The target is a DUF4258 domain-containing protein from Clostridiaceae.

Target sequence: MIEQLAEKMIRKKINEGDFDVTEHAMARMTERKIDFNKVLDCIIKGKTVEFQTDRRINDIKVLFQEATDKKPEIYTVVAALDTPLIITVCRTKEEVWECIDNVLQRRERYKR

Starting nanobody, numbered sequentially along the chain: QWQLVESGGGLVQAGGSLRLSCTASGFTIGLVTAGWYRQTAGNEREWVAFIIPKGRIFYADSVKGRFTISRDNAKNTVYLQMNSLKPEDTAVYYCATYDGLEGGRTSWGQGTPVTVSS

Co-folded model of the target and the binder:
């Protein structure tokens, strides 16, 4: 319930152009040759594949995989703050992620 | 219907300046994320600068302090002021927008060439 609310809020705010991006995420976009528009598409059109809660700082992070009818190749990590914060953009690694019905699932040995 | 028209590119000597313009038609530039990308020969396109509707601006490290993005809503135009140009800034510069409404829409200009000679 709280995680679904965070997901909705993030998408609404991104859609409205009300968000921030970390220096790390900007560096990743450059390193990985990922267009900024593709990052926004990933959040707006993509599928939520994981929620991460860090109880030490009391926050929720949402992972969005890219929208595709093929094997997803990127995902975006967004912190559910009042102004959503794009934390990083990652290319999927088969050692960490498996793909079931075009949805990424974290492999058991990498679960938190 | 939705179009972006870039202008202002050309040939300039190193250390010089150019101002690129991108005028939108068919939509309001101030309501979308707008930015500049560039592509050098033999390489993938890379982002340069962008501005979101709320006005926050982001720059690639390679252009910080030299390039300035701005928006004039009355003219429906986004600008890229490029100062202290270097030969490595030589590229085709593209304007692009992302409208998150109705599931997201991307628009691209056709590009304006910039050549910086040493």
């Amino acid at each position: 319930m709280i995680e679904q609310l965070a997901e909705k809020m993030i998408r609404k705010k991104i859609n409205e152009g009300d968000f921030d991006v970390t220096e790390h995420a900007m560096a990743r976009m450059t390193e990985r040759k990922i267009d900024f528009n593709k990052v926004l598409d990933c959040i707006i059109k993509g599928k939520t594949v994981e929620f991460q809660t860090d109880r030490r700082i009391n926050d929720i992070k949402v992972l969005f995989q890219e929208a595709t009818d093929k094997k997803p190749e990127i995902y975006t990590v967004v912190a559910a703050l009042d102004t959503p914060l794009i934390i990083t953009v990652c290319r999927t690694k088969e050692e960490v992620w498996e793909c079931i019905d075009n949805v990424l699932q974290r492999r058991e040995r990498y679960k938190r | 219907q939705w179009q972006l028209v870039e202008s202002g590119g050309g040939l300039v000597q190193a250390g010089g300046s150019l101002r690129l313009s991108c005028t939108a038609s068919g939509f309001t530039i101030g309501l979308v994320t707008a930015g500049w990308y560039r592509q050098t020969a033999g390489n993938e396109r890379e982002w340069v600068a962008f501005i979101i509707p709320k006005g926050r601006i982001f720059y690639a490290d390679s252009v910080k302090g030299r390039f300035t993005i701005s928006r004039d809503n009355a003219k429906n135009t986004v600008y890229l002021q490029m100062n202290s140009l270097k030969p490595e800034d030589t590229a085709v510069y593209y304007c692009a927008t992302y409208d998150g409404l109705e599931g997201g829409r991307t628009s691209w200009g056709q590009g304006t060439p910039v050549t910086v000679s040493s």

All structures and binding effects described here were computed, and none was measured.

## V32A

V32A, in CDR1, was predicted to improve binding and became the working design. Neither valine nor alanine made a steady contact with the target, so the contacts did not explain the gain.

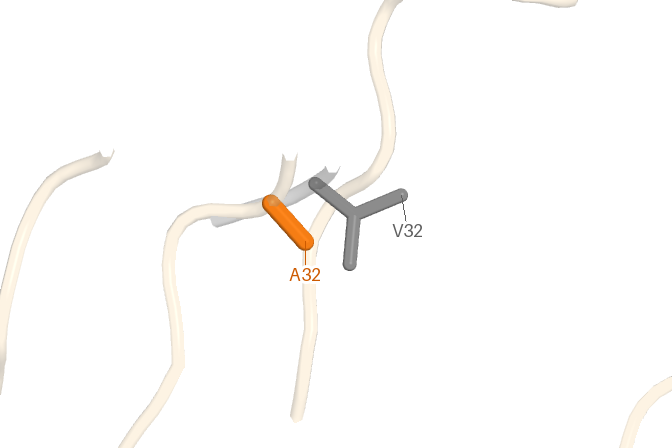
V32A, with no target residue near enough to draw; close-ups show the old side chain in gray, the new in orange and target residues in blue. Dashes in these pictures mark polar contacts in a single prediction; the text follows the consensus of the predictions, so the two can differ.

## I52Y

The CDR2 mutation I52Y was predicted to be strongly deleterious. I52 had rested against target F19 and F36, and the variant could not be placed confidently on the target. Tyrosine was probably too bulky for that space.

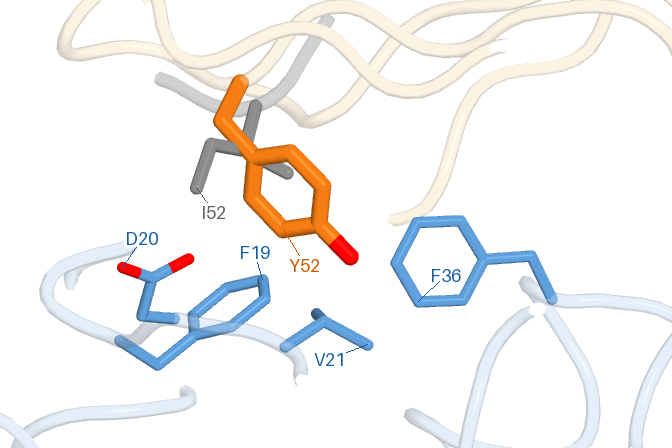
I52Y laid onto the earlier pose, with target F19, D20, V21 and F36.

## Y98E/L101V

Y98E/L101V, in CDR3, gave a far poorer predicted binder. Y98 had lain against target N37, L40, D41 and I44 and hydrogen-bonded to D41, whereas L101 had no steady partner. No reliable pose emerged. Losing the ring and placing an acid near target D41 was a plausible cause, though the mutations were not separated.

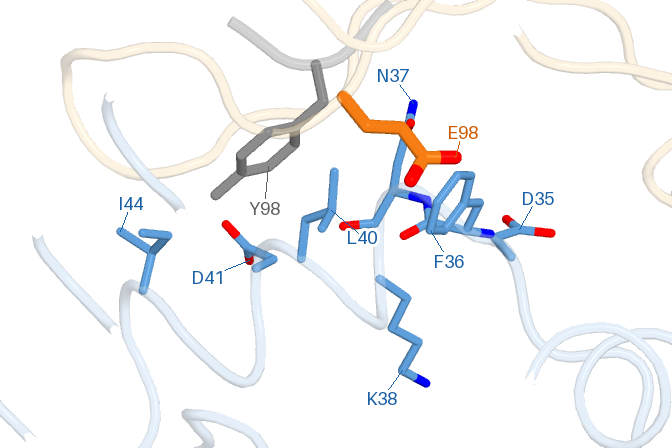
Y98E overlaid on the earlier pose, with target residues including N37, L40, D41 and I44.

## I52F/Y98E

I52F/Y98E was predicted to impair binding severely. It altered both the CDR2 contact with target F19 and F36 and the CDR3 contact around target D41, leaving the binding mode uncertain. Either mutation could have been responsible.

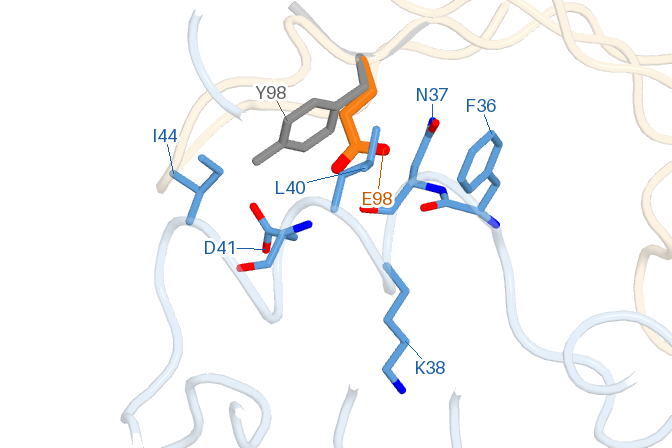
Y98E in this variant, laid onto the earlier pose near target N37, L40, D41 and I44.

## Y98L/S107N

The CDR3 pair Y98L/S107N was predicted to destabilize the complex greatly. No dependable pose was found. S107 had made no steady contact, so suspicion fell on leucine, which cannot reproduce the hydrogen bond from Y98 to target D41.

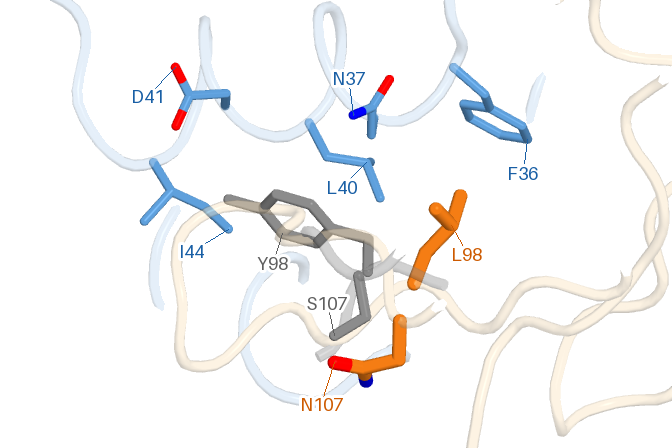
Y98L/S107N with target F36, N37, L40, D41 and I44.

## T106E

T106E, in CDR3, was predicted to be beneficial and joined V32A in the working design. Glutamate touched target N37, as threonine had. Elsewhere, binder R45 and R56 gained salt bridges to target D35 and E23, respectively, and binder P53 met target F19. The benefit may therefore have been indirect.

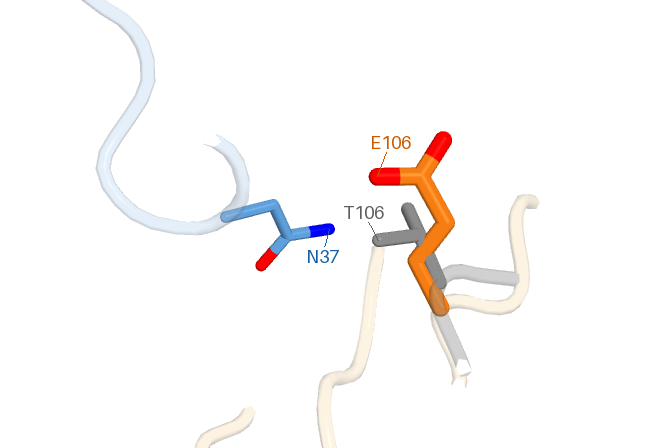
T106E beside target N37.

## G103E

G103E, in CDR3, made a poorer predicted binder. Glycine had only grazed target N15, I44 and K45. The glutamate backbone hydrogen-bonded to target K45, and binder E106 gained a bond to target N37, so the new contacts did not account for the decline. The loop may need glycine's flexibility.

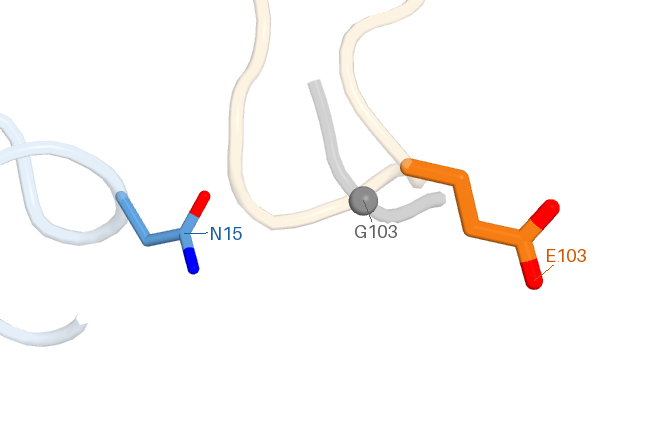
G103E near target N15.

## E106Y

E106Y was predicted to impair binding greatly. Tyrosine kept the contact with target N37, reached target D41, and hydrogen-bonded to D41 and the N37 backbone. Binder Y98 also picked up target I44. However, binder Y37 lost its bond to the target F36 backbone, R45 its salt bridge to target D35, and P53 its contact with target F19. Accommodating the ring apparently cost more than its local contacts returned.

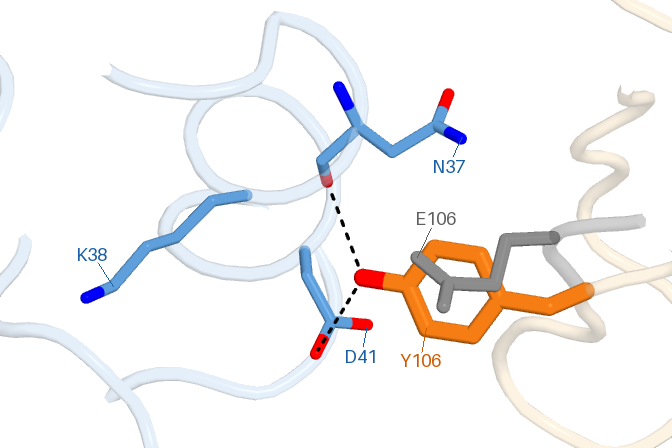
E106Y with target N37, K38 and D41.

## Y98L

Y98L alone was a far poorer predicted binder. Without the ring against target N37, L40 and D41, or the hydrogen bond to D41, the nanobody had no trustworthy placement. Hydrophobicity by itself seemed insufficient here.

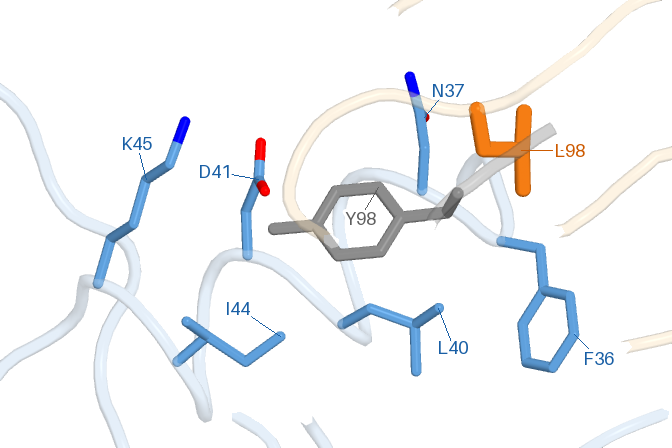
Y98L with target residues including N37, L40, D41 and I44.

## T97V

The CDR3 mutation T97V was predicted to destabilize the complex. The T97 backbone had hydrogen-bonded to target N37, which valine only brushed. Binder Y37 also lost its bond to the target N37 backbone, although Y98 gained contact with target I44. Because valine resembles threonine in shape, the hydroxyl may have helped position the loop.

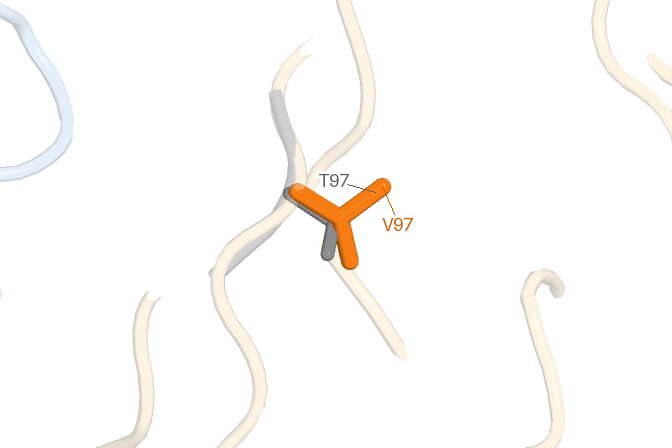
T97V, with no target residue close enough to show.

## Y98W/G100Q

Y98W/G100Q, both in CDR3, was predicted to be highly deleterious. Tryptophan lay against target N37, L40 and I44 and still hydrogen-bonded to D41. Q100 touched target N15 but lacked glycine's backbone bond to it. Binder E106 came near the like-charged target D41, and binder Y37 lost its bond to the target N37 backbone. Either larger side chain might have shifted the loop.

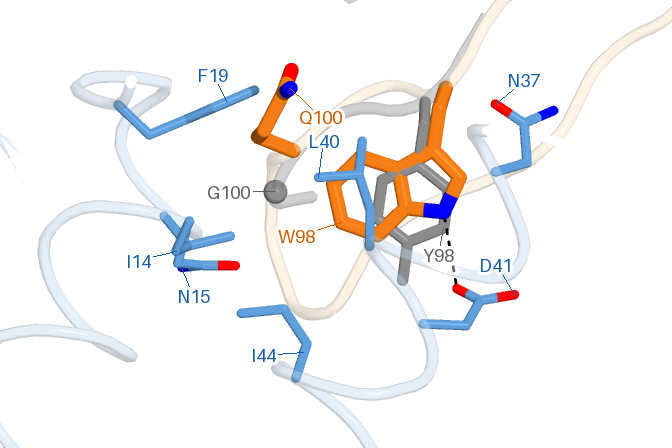
Y98W/G100Q with target residues including N15, N37, L40, D41 and I44.

## T97D

T97D was predicted to impair binding severely. As with valine, the backbone bond to target N37 disappeared, along with the bond from binder Y37 to that residue's backbone. New bonds from Y98 to the target D41 backbone and from E106 to target N37 did not compensate. Aspartate's charge may explain the larger penalty.

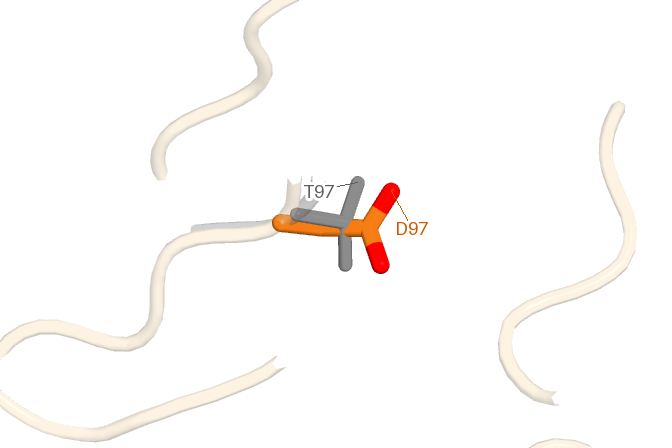
T97D, with no target residue within drawing range.

## G104D

G104D, in CDR3, produced a much poorer predicted binder. The G104 backbone had hydrogen-bonded to target K45, and the variant had no well-defined pose. Although aspartate could in principle pair with lysine, this spot may require glycine's small size or backbone freedom.

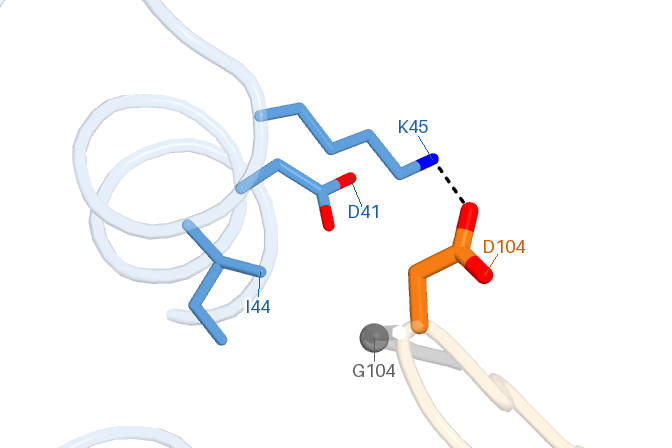
G104D with target D41, I44 and K45.

## T33S

In CDR1, T33S was predicted to be deleterious. Threonine had sat against target F36 and L40, while serine only skimmed these and F19. Binder F58 lost contact with target E23, though E106 gained a bond to target N37. The missing methyl group probably loosened the hydrophobic packing.

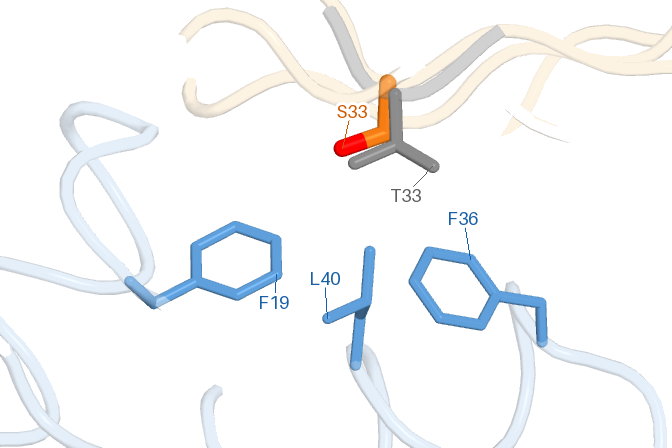
T33S with target F19, F36 and L40.

## I52N/L101A

I52N/L101A was predicted to stabilize the complex, and both mutations entered the working design. N52 gave up target F36 but nestled against target G17 and F19 and hydrogen-bonded to their backbones, a role well suited to an amide. A101 lightly touched target N15.

Binder Y37 gained a hydrogen bond to target N37, W47 reached target F36, and R56 replaced K54 in a salt bridge to target D18. Binder P53 lost target F19, and R56 lost a bond to the target V21 backbone. The asparagine bonds were a plausible source of the gain, but neither mutation was tested alone.

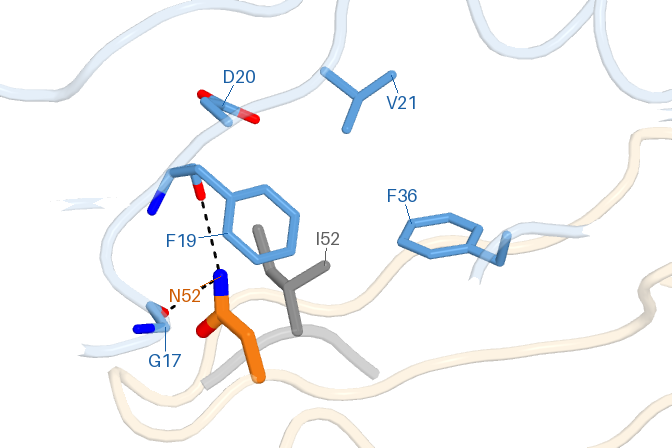
I52N with target G17, F19, D20, V21 and F36.

## T33V

T33V was predicted to be roughly neutral and was not kept. Valine preserved the contacts with target F36 and L40 and added F19. Together with T33S, this suggested that the branched shape mattered more than the hydroxyl.

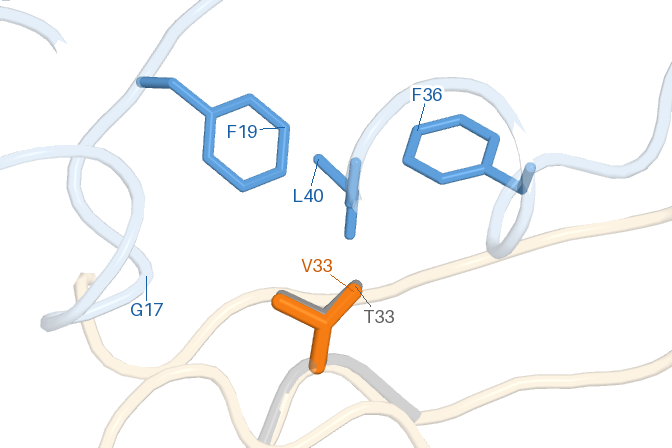
T33V with target G17, F19, F36 and L40.

## N52L/R56H

The CDR2 pair N52L/R56H was predicted to destabilize the complex substantially. Leucine still touched target F19 but lacked asparagine's bonds to the target backbone. Histidine bonded to the F19 backbone, giving up arginine's salt bridge to target D18 and contacts with target D20 and T83. Binder W47 and F58 lost target F36 and F19, respectively. A restored bridge from K54 to target D18 and an A101 backbone bond to target N15 did not offset this, and the blame could not be assigned to one mutation.

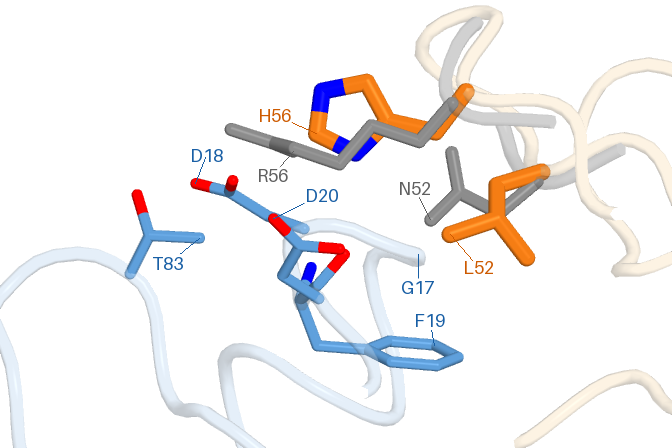
N52L/R56H with target G17, D18, F19, D20 and T83.

## The resulting design

The best design was V32A/I52N/L101A/T106E, a far better predicted binder than the starting nanobody, with a confidently modelled interface.

Final sequence: QWQLVESGGGLVQAGGSLRLSCTASGFTIGLATAGWYRQTAGNEREWVAFINPKGRIFYADSVKGRFTISRDNAKNTVYLQMNSLKPEDTAVYYCATYDGAEGGRESWGQGTPVTVSS

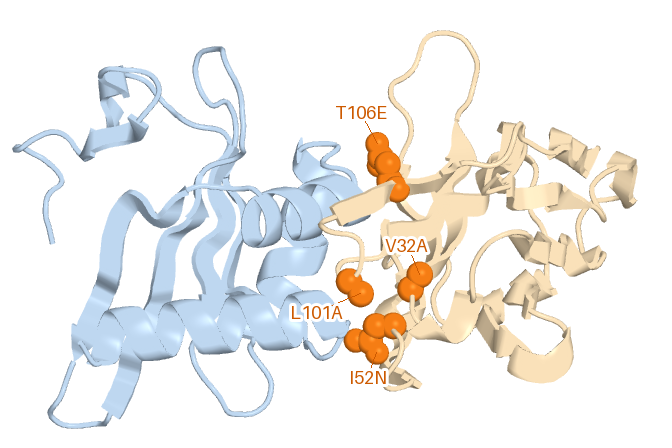
The final complex, with the target pale blue, the binder pale orange and side chains that differ from the start as orange spheres.

## What the predictions favored

In CDR3, the predictions favored tyrosine at 98, combining packing on the target's N37/L40/D41 surface with a hydrogen bond to D41. They also favored threonine at 97, glycines at 103 and 104, and glutamate at 106. In CDR1, threonine or valine at 33 suited target F36 and L40, and alanine was preferred at 32 without an evident contact. In CDR2, the best combination, reached alongside A101, had asparagine at 52 bonding to the target backbone and arginine at 56 pairing with target D18.

The unmutated binder aromatics Y37, W47, F50 and F58 carried much of the remaining modelled interface, around target M26 and F36. Binder R45, E46 and K64 added salt bridges to target D35, K33 and E23, respectively.

The predictions disfavored tyrosine at binder positions 52 and 106, serine at 33, valine at 97, acids at 97, 103 and 104, and every variant that replaced Y98. They favored preserving the hydrogen bonds from binder Y37 to the backbone of target F36 and N37 over adding contacts at their expense.